Biochemist: The starting design is a 63-residue minibinder against a RecO N-terminal domain-containing protein from the Parcubacteria group.

Target: MAYAIYITEALVCGSRQNNTSDMSYLLFTREAGMIWASAKSAREERSKHRYALQDFSLARMSLVRGKGGWRVTGAESLENLYFRSPSREARTLLRNTVRLLRRFLHGESSAPALYDDVVGTLQALSDNAKEDIEFVLALRILHALGYIAPKDVYRVLIETANAHEACAALSPESAAHGRKAIERALTASQL

Starting binder: MFTSEQTKSALEDAKEDGHPLEYGRFFLKVQLKEAAGDPEKSAQIQKNLDIVKQAMAEQAAAQ

Folding the sequences together gives this model.
């Protein structure tokens, strides 16, 4: 029987060592959700996977799903969001967003709209990246994952085409209500 | 395109975060290929690449 083969873009969200030479990578994939995938010999210097599978790498990946789990069969680096970030604030936003995804995004269900929203926002960070972008993106993530109900007072922040544009609609009222919603979601997830 | 100061700032953050500096080198090598045909961009990217290589050499010497 042939294994299921996936070709997908993915953001590398973390790694762990399986044994002396092998690594597993936490991948936010456009086509298969958030998954752990193993890669043989990923720590060897000659491995093309080593470059494409570093944290915060955005890569085009070939994956196989077998009975032992997911395996990376190919990876081509598209860019590294950490080293393309223009400021400390942008790098902090990137790290916090990945932490949020790791905390709340579970399961292998495809979420292409969420992937495009998150990755598109992170790719477009400027040298003046602000707390507002991080807040709005967090609100959109938690809403897309079902942790935040869309209230009228901040609905525009969620429904605008992207997080960068949504920041123009931010007000003291929408920020206060949205921040409360995020705080409640973060507290509820500690269980 | 990063300035030299932005490159140094990214390296400081990477050291603090435990993020390997060599991945910055690979990122810049890709950027250099994409800037082929633009002498001004290529020169700045090469300068940034030299900054990263120096930081890697210093880190290795401190072990």
């Amino acid at each position: 029987m042939a294994y299921a083969i996936y070709i997908t873009e993915a953001l590398v969200c973390g790694s762990r060592q399986n044994n002396t030479s092998d690594m597993s990578y936490l991948l936010f994939t456009r086509e298969a959700g958030m998954i752990w995938a193993s890669a043989k010999s990923a720590r060897e210097e000659r491995s093309k996977h080593r470059y494409a599978l570093q944290d915060f790498s955005l890569a085009r990946m070939s994956l196989v799903r077998g009975k032992g789990g997911w395996r990376v069969t190919g990876a081509e680096s598209l860019e590294n969001l950490y080293f393309r970030s223009p400021s400390r604030e942008a790098r902090t936003l990137l790290r916090n967003t990945v932490r949020l995804l790791r905390r709340f995004l579970h399961g292998e269900s495809s979420a292409p709209a969420l992937y495009d929203d998150v990755v598109g926002t992170l790719q477009a960070l400027s040298d003046n990246a602000k707390e507002d972008i991080e807040f709005v993106l967090a609100l959109r993530i938690l809403h897309a994952l079902g942790y935040i109900a869309p209230k009228d007072v901040y609905r525009v922040l969620i429904e605008t085409a992207n997080a960068h544009e949504a920041c123009a609609a931010l007000s003291p009222e929408s920020a206060a209500h949205g921040r409360k919603a995020i705080e409640r979601a973060l507290t509820a997830s500690q269980l | 395109m990063f300035t030299s100061e932005q490159t140094k700032s990214a390296l400081e953050d990477a050291k603090e975060d435990g993020h390997p500096l060599e991945y910055g080198r690979f990122f810049l090598k890709v950027q250099l290929k994409e800037a082929a045909g633009d002498p001004e961009k290529s020169a700045q990217i090469q300068k940034n690449l030299d900054i990263v290589k120096q930081a890697m050499a210093e880190q290795a010497a401190a072990q």

How does it sit?

Structural biologist: Binder helix 1 lies against target Y82 and F83, with its D13 and D17 forming salt bridges to target R88, R91 and R95. Helix 2 meets target R50, Y51, Q54, F83 and R84, and the binder's loop residues F2 and H19 add packing. Every structure and effect on binding here comes from computation, not experiment.

Biochemist: The first round is D17E. Is that beneficial, detrimental or neutral?

Structural biologist: Neutral, by prediction. On binder helix 1, either acid hydrogen-bonds to target Y82 and forms a salt bridge with R95, so the extra length seems to be accommodated. The parent sequence, meaning the best design so far, keeps D17.

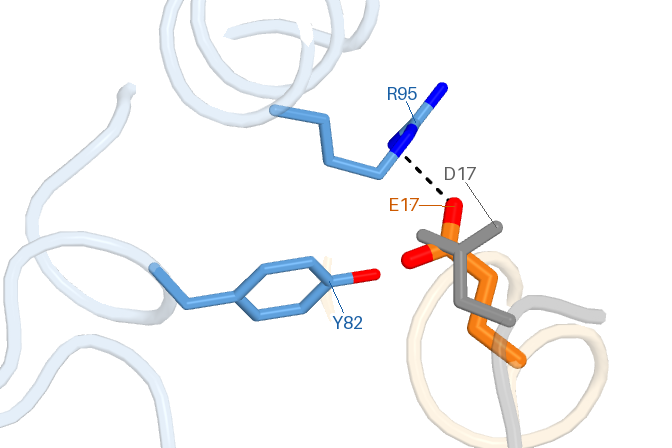
D17E beside target Y82 and R95, with the old side chain gray, the new one orange and target residues blue. Here and below, any dashes link polar atoms that lie close in one sampled model; the text follows the consensus of the predictions, so the two can differ.

Biochemist: What is the net effect of F26D?

Structural biologist: A large predicted gain in binding. The phenylalanine on helix 2 simply rests against target Y51. Aspartate keeps that contact, packs against and hydrogen-bonds to Q54, and takes over from binder E22 as the salt-bridge partner of target R50. This patch apparently suits a polar group better than a bare ring, though other contacts change too, including a new salt bridge from binder E16 to target R88. F26D joins the parent sequence.

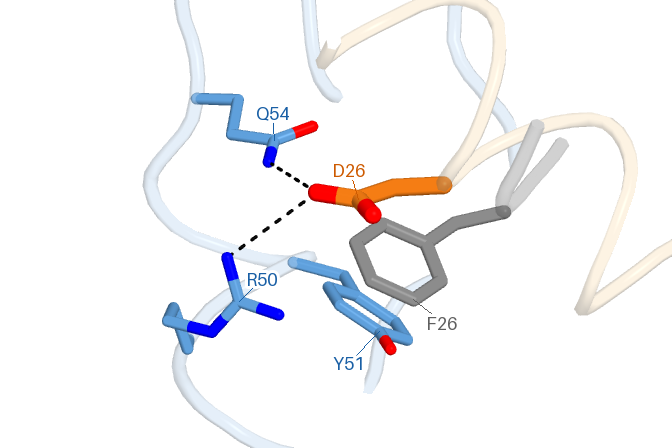
F26D with target R50, Y51 and Q54.

Biochemist: Does D26T compromise binding relative to that parent sequence?

Structural biologist: Yes, modelled binding is weaker. Threonine still touches target Y51 and hydrogen-bonds to Q54, but cannot form the salt bridge with R50. Binder E22 resumes that pairing, seemingly without making up the difference. D26 stays.

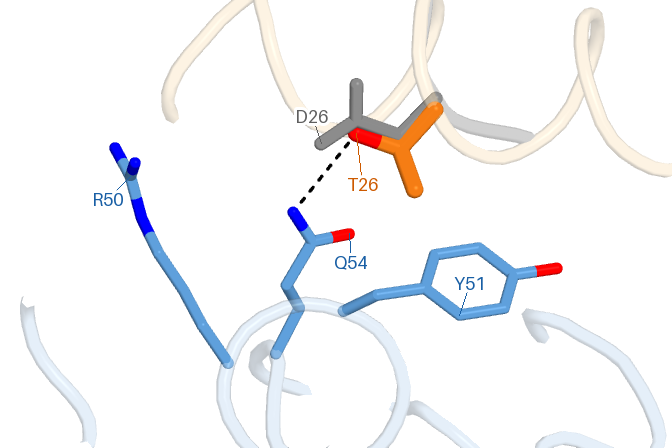
D26T with target R50, Y51 and Q54.

Biochemist: Which label fits D26N?

Structural biologist: Detrimental, as computed. Asparagine has nearly the shape of aspartate and still lies against target Y51 and Q54, but both the R50 salt bridge and the Q54 hydrogen bond disappear. That suggests shape alone is not enough, and D26 stays again.

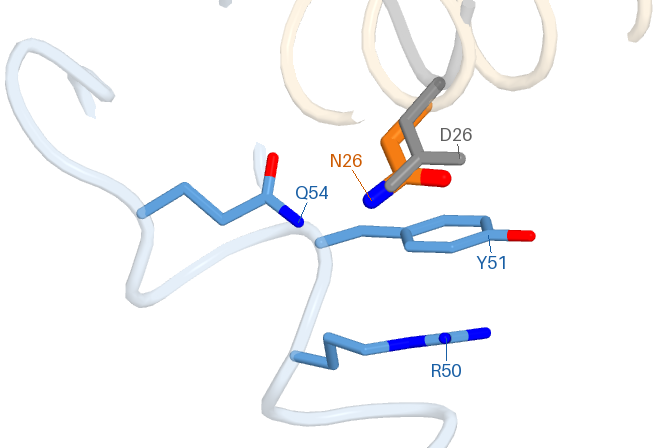
D26N with target R50, Y51 and Q54.

Biochemist: What does F27H do to binding overall?

Structural biologist: It brings a predicted net gain. This helix 2 phenylalanine sits against target N80, F83 and R84. Histidine preserves those contacts, reaches E79 and hydrogen-bonds to the N80 backbone. The likely advantage is a flat ring that can also satisfy a polar partner. F27H is carried forward.

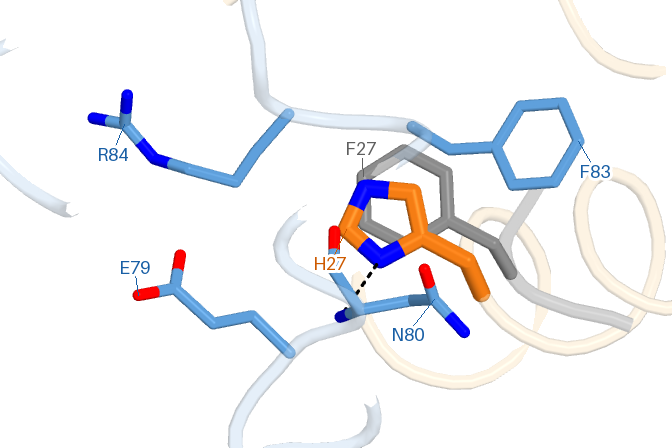
F27H with target E79, N80, F83 and R84.

Biochemist: Does A14I cost any binding?

Structural biologist: Yes, it is expected to bind less well. Alanine on helix 1 nestles against target Y82 and F83, with its backbone hydrogen-bonded to Y82. Isoleucine touches both rings, but the hydrogen bond goes and the binder shifts on the target, probably to make room for the branched side chain. A14 remains.

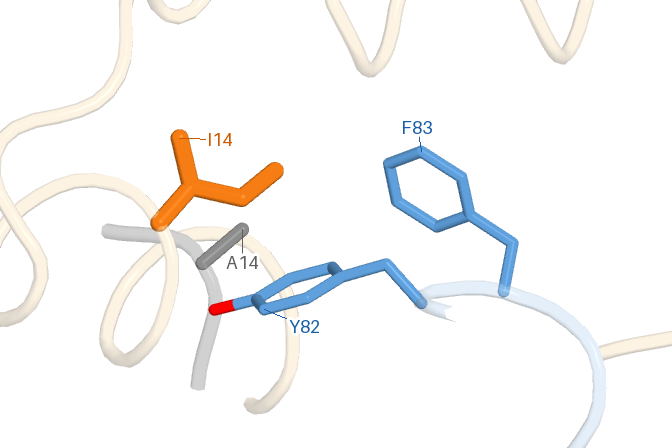
A14I with target Y82 and F83.

Biochemist: Is F2L beneficial, detrimental or neutral?

Structural biologist: Beneficial, in the prediction. In the binder's N-terminal loop, phenylalanine covers target F83, R84, S85 and P86. Leucine gives up F83 but holds the rest, while binder Q6 settles against target P86. Leucine may fit this stretch more comfortably, though the contacts don't clearly explain the gain. F2L enters the parent sequence.

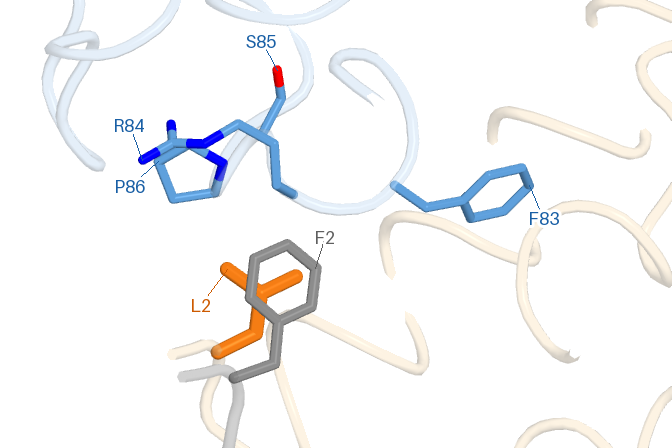
F2L with target F83, R84, S85 and P86.

Biochemist: What is the net result of Q31H?

Structural biologist: A loss in computed binding. Glutamine on helix 2 hydrogen-bonds to the backbone of target L78, in a strand. Histidine only grazes L78 and E79, so presumably its rigid ring cannot put a donor where the flexible amide does. Q31 is retained.

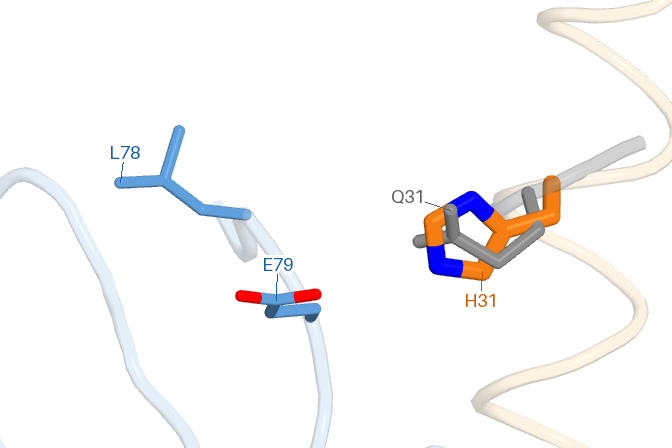
Q31H with target L78 and E79.

Biochemist: Does A14E compromise binding?

Structural biologist: Yes, and the predicted loss is large. The backbone hydrogen bond to target Y82 survives, as does contact with F83, but packing against Y82 is lost. Farther away, binder L2 lets go of target R84 and S85. A long, charged side chain seems poorly suited to this close aromatic site, so alanine stays.

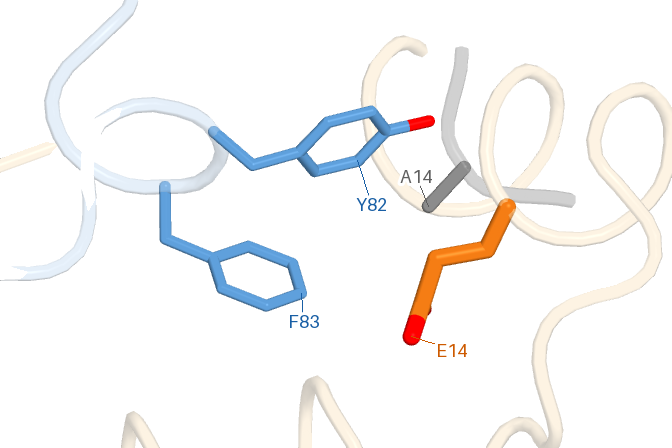
A14E with target Y82 and F83.

Biochemist: How would you classify L2V?

Structural biologist: As detrimental to modelled binding. Leucine spans target R84, S85 and P86, whereas valine reaches only R84. It is also hydrophobic, but probably too short to cover the target loop. The parent sequence keeps L2.

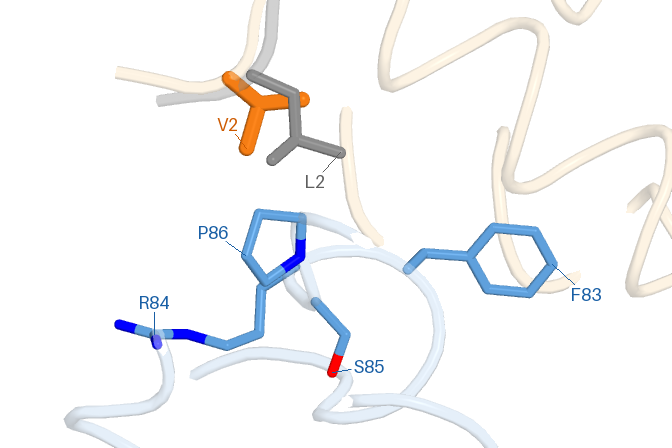
L2V with target F83, R84, S85 and P86.

Biochemist: What is the net effect when the substitution is D13G?

Structural biologist: Essentially none is predicted. Aspartate on helix 1 packs against target R88 and R91 and forms salt bridges with them. Glycine loses all that but retains the backbone hydrogen bond to Y82, and the backbone of binder S9 gains one to target R91. Those salt bridges may be worth little, as is common near solvent, or the new bond may compensate. With no improvement, D13 stays.

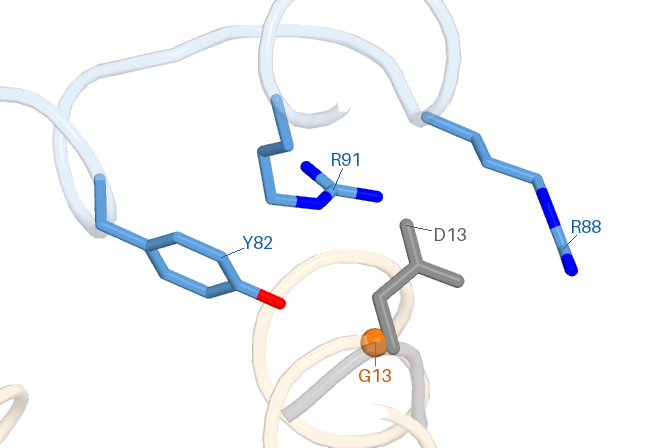
D13G with target Y82, R88 and R91.

Biochemist: Does H19Y give up any binding against the parent sequence?

Structural biologist: No, the two are about level in the prediction. The binder's loop histidine lies against target F56, Y82 and F83. Tyrosine does too, adding hydrogen bonds to N80 and the D55 backbone. However, binder Q31 loses its bond to target L78, and binder D26 its packing against target Q54, which may cancel the benefit. H19 is kept.

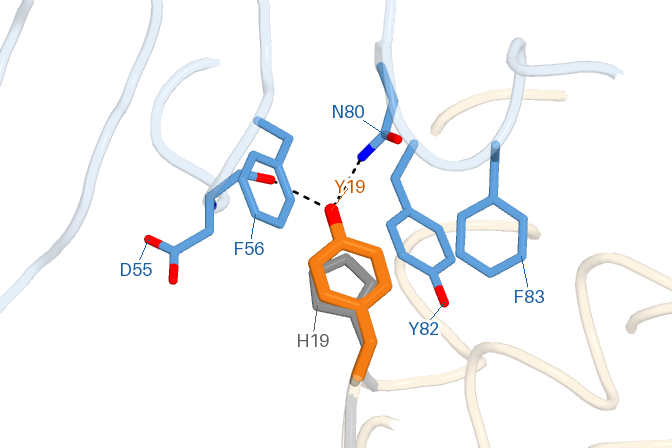
H19Y with target D55, F56, N80, Y82 and F83.

Biochemist: Which label does A14I get now that the parent sequence carries L2?

Structural biologist: Strongly detrimental, as modelled. Isoleucine again touches target Y82 and F83 but forfeits the backbone hydrogen bond to Y82. Binder L2, T7 and A10 gain contact with target F83, while packing is lost at target S85, P86 and R95. As with glutamate, extra bulk appears to disturb how helix 1 sits. A14 remains.

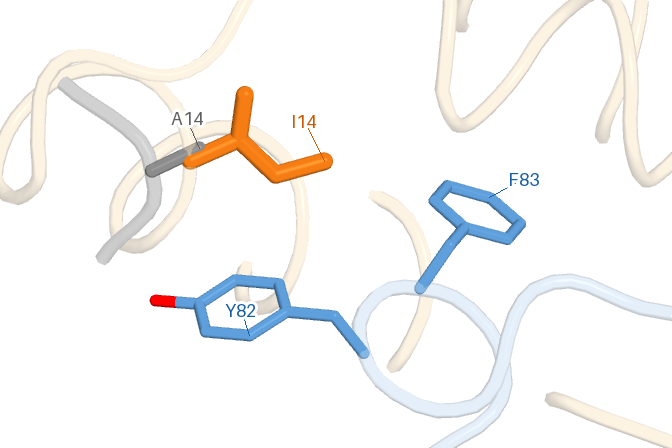
A14I with target Y82 and F83.

Biochemist: What does D13L do on balance?

Structural biologist: It causes a large loss in predicted binding. Leucine touches only target R88, with neither the salt bridges nor the backbone hydrogen bond to Y82. Binder S9 also loses its bond to target R91, and binder L2 slips off target R84 and S85. Since glycine does without the salt bridges, the likelier cause is a bulky hydrophobic group upsetting the backbone contact and its surroundings. D13 stays.

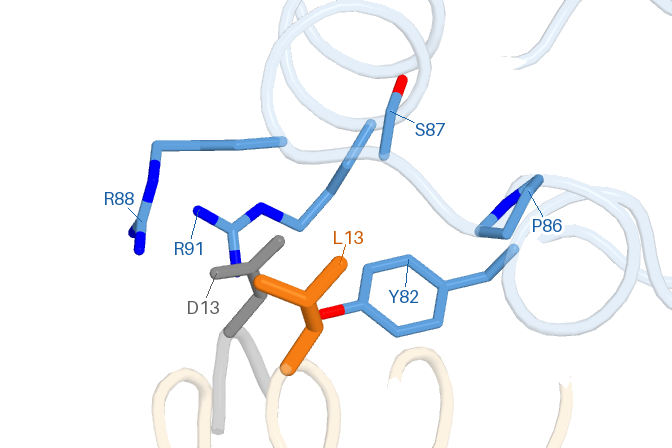
D13L with target Y82, P86, S87, R88 and R91.

Biochemist: Does D26T compromise binding in the present parent sequence?

Structural biologist: No, computed binding is about the same. Both residues contact target Y51 and hydrogen-bond to Q54, and with threonine, binder V30 gains contact with target L78. Here aspartate has no salt bridge to target R50 to lose, which may be why the same substitution costs binding in the earlier round but not in this one. D26 is retained.

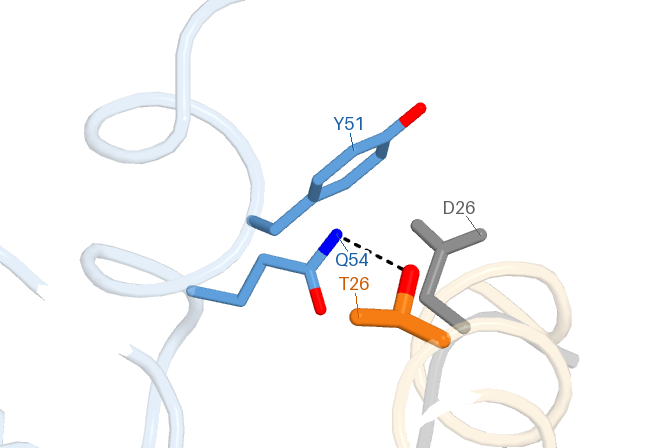
D26T with target Y51 and Q54.

Biochemist: Which design is best overall?

Structural biologist: F2L+F26D+F27H, which is predicted to bind far better than the start and has a confidently modelled interface.

Its sequence: MLTSEQTKSALEDAKEDGHPLEYGRDHLKVQLKEAAGDPEKSAQIQKNLDIVKQAMAEQAAAQ

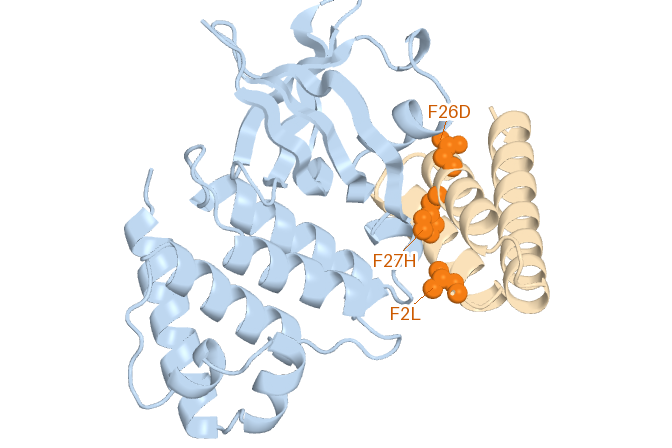
The whole final complex, with the target pale blue, the binder pale orange and the side chains changed by F2L+F26D+F27H as orange spheres.

Biochemist: So what does this target want from a binder?

Structural biologist: The predictions favor a close fit around target Y82 and F83, with the backbone at binder positions 13 and 14 hydrogen-bonded to Y82. That means small alanine at 14, avoiding isoleucine and glutamate, and aspartate or glycine at 13, avoiding leucine. Nearby, either acid serves at 17, facing target R95, and either histidine or tyrosine at 19.

On helix 2, they favor polar side chains that can hydrogen-bond. Aspartate at 26 suits target R50, Y51 and Q54 better than phenylalanine or asparagine, and threonine matches it only in the background where aspartate lacks the R50 salt bridge. Histidine at 27 and glutamine at 31 reach the target's strand backbone at N80 and L78, whereas histidine at 31 loses that bond. At binder position 2, they favor leucine along target R84 to P86, over both the larger phenylalanine and the shorter valine.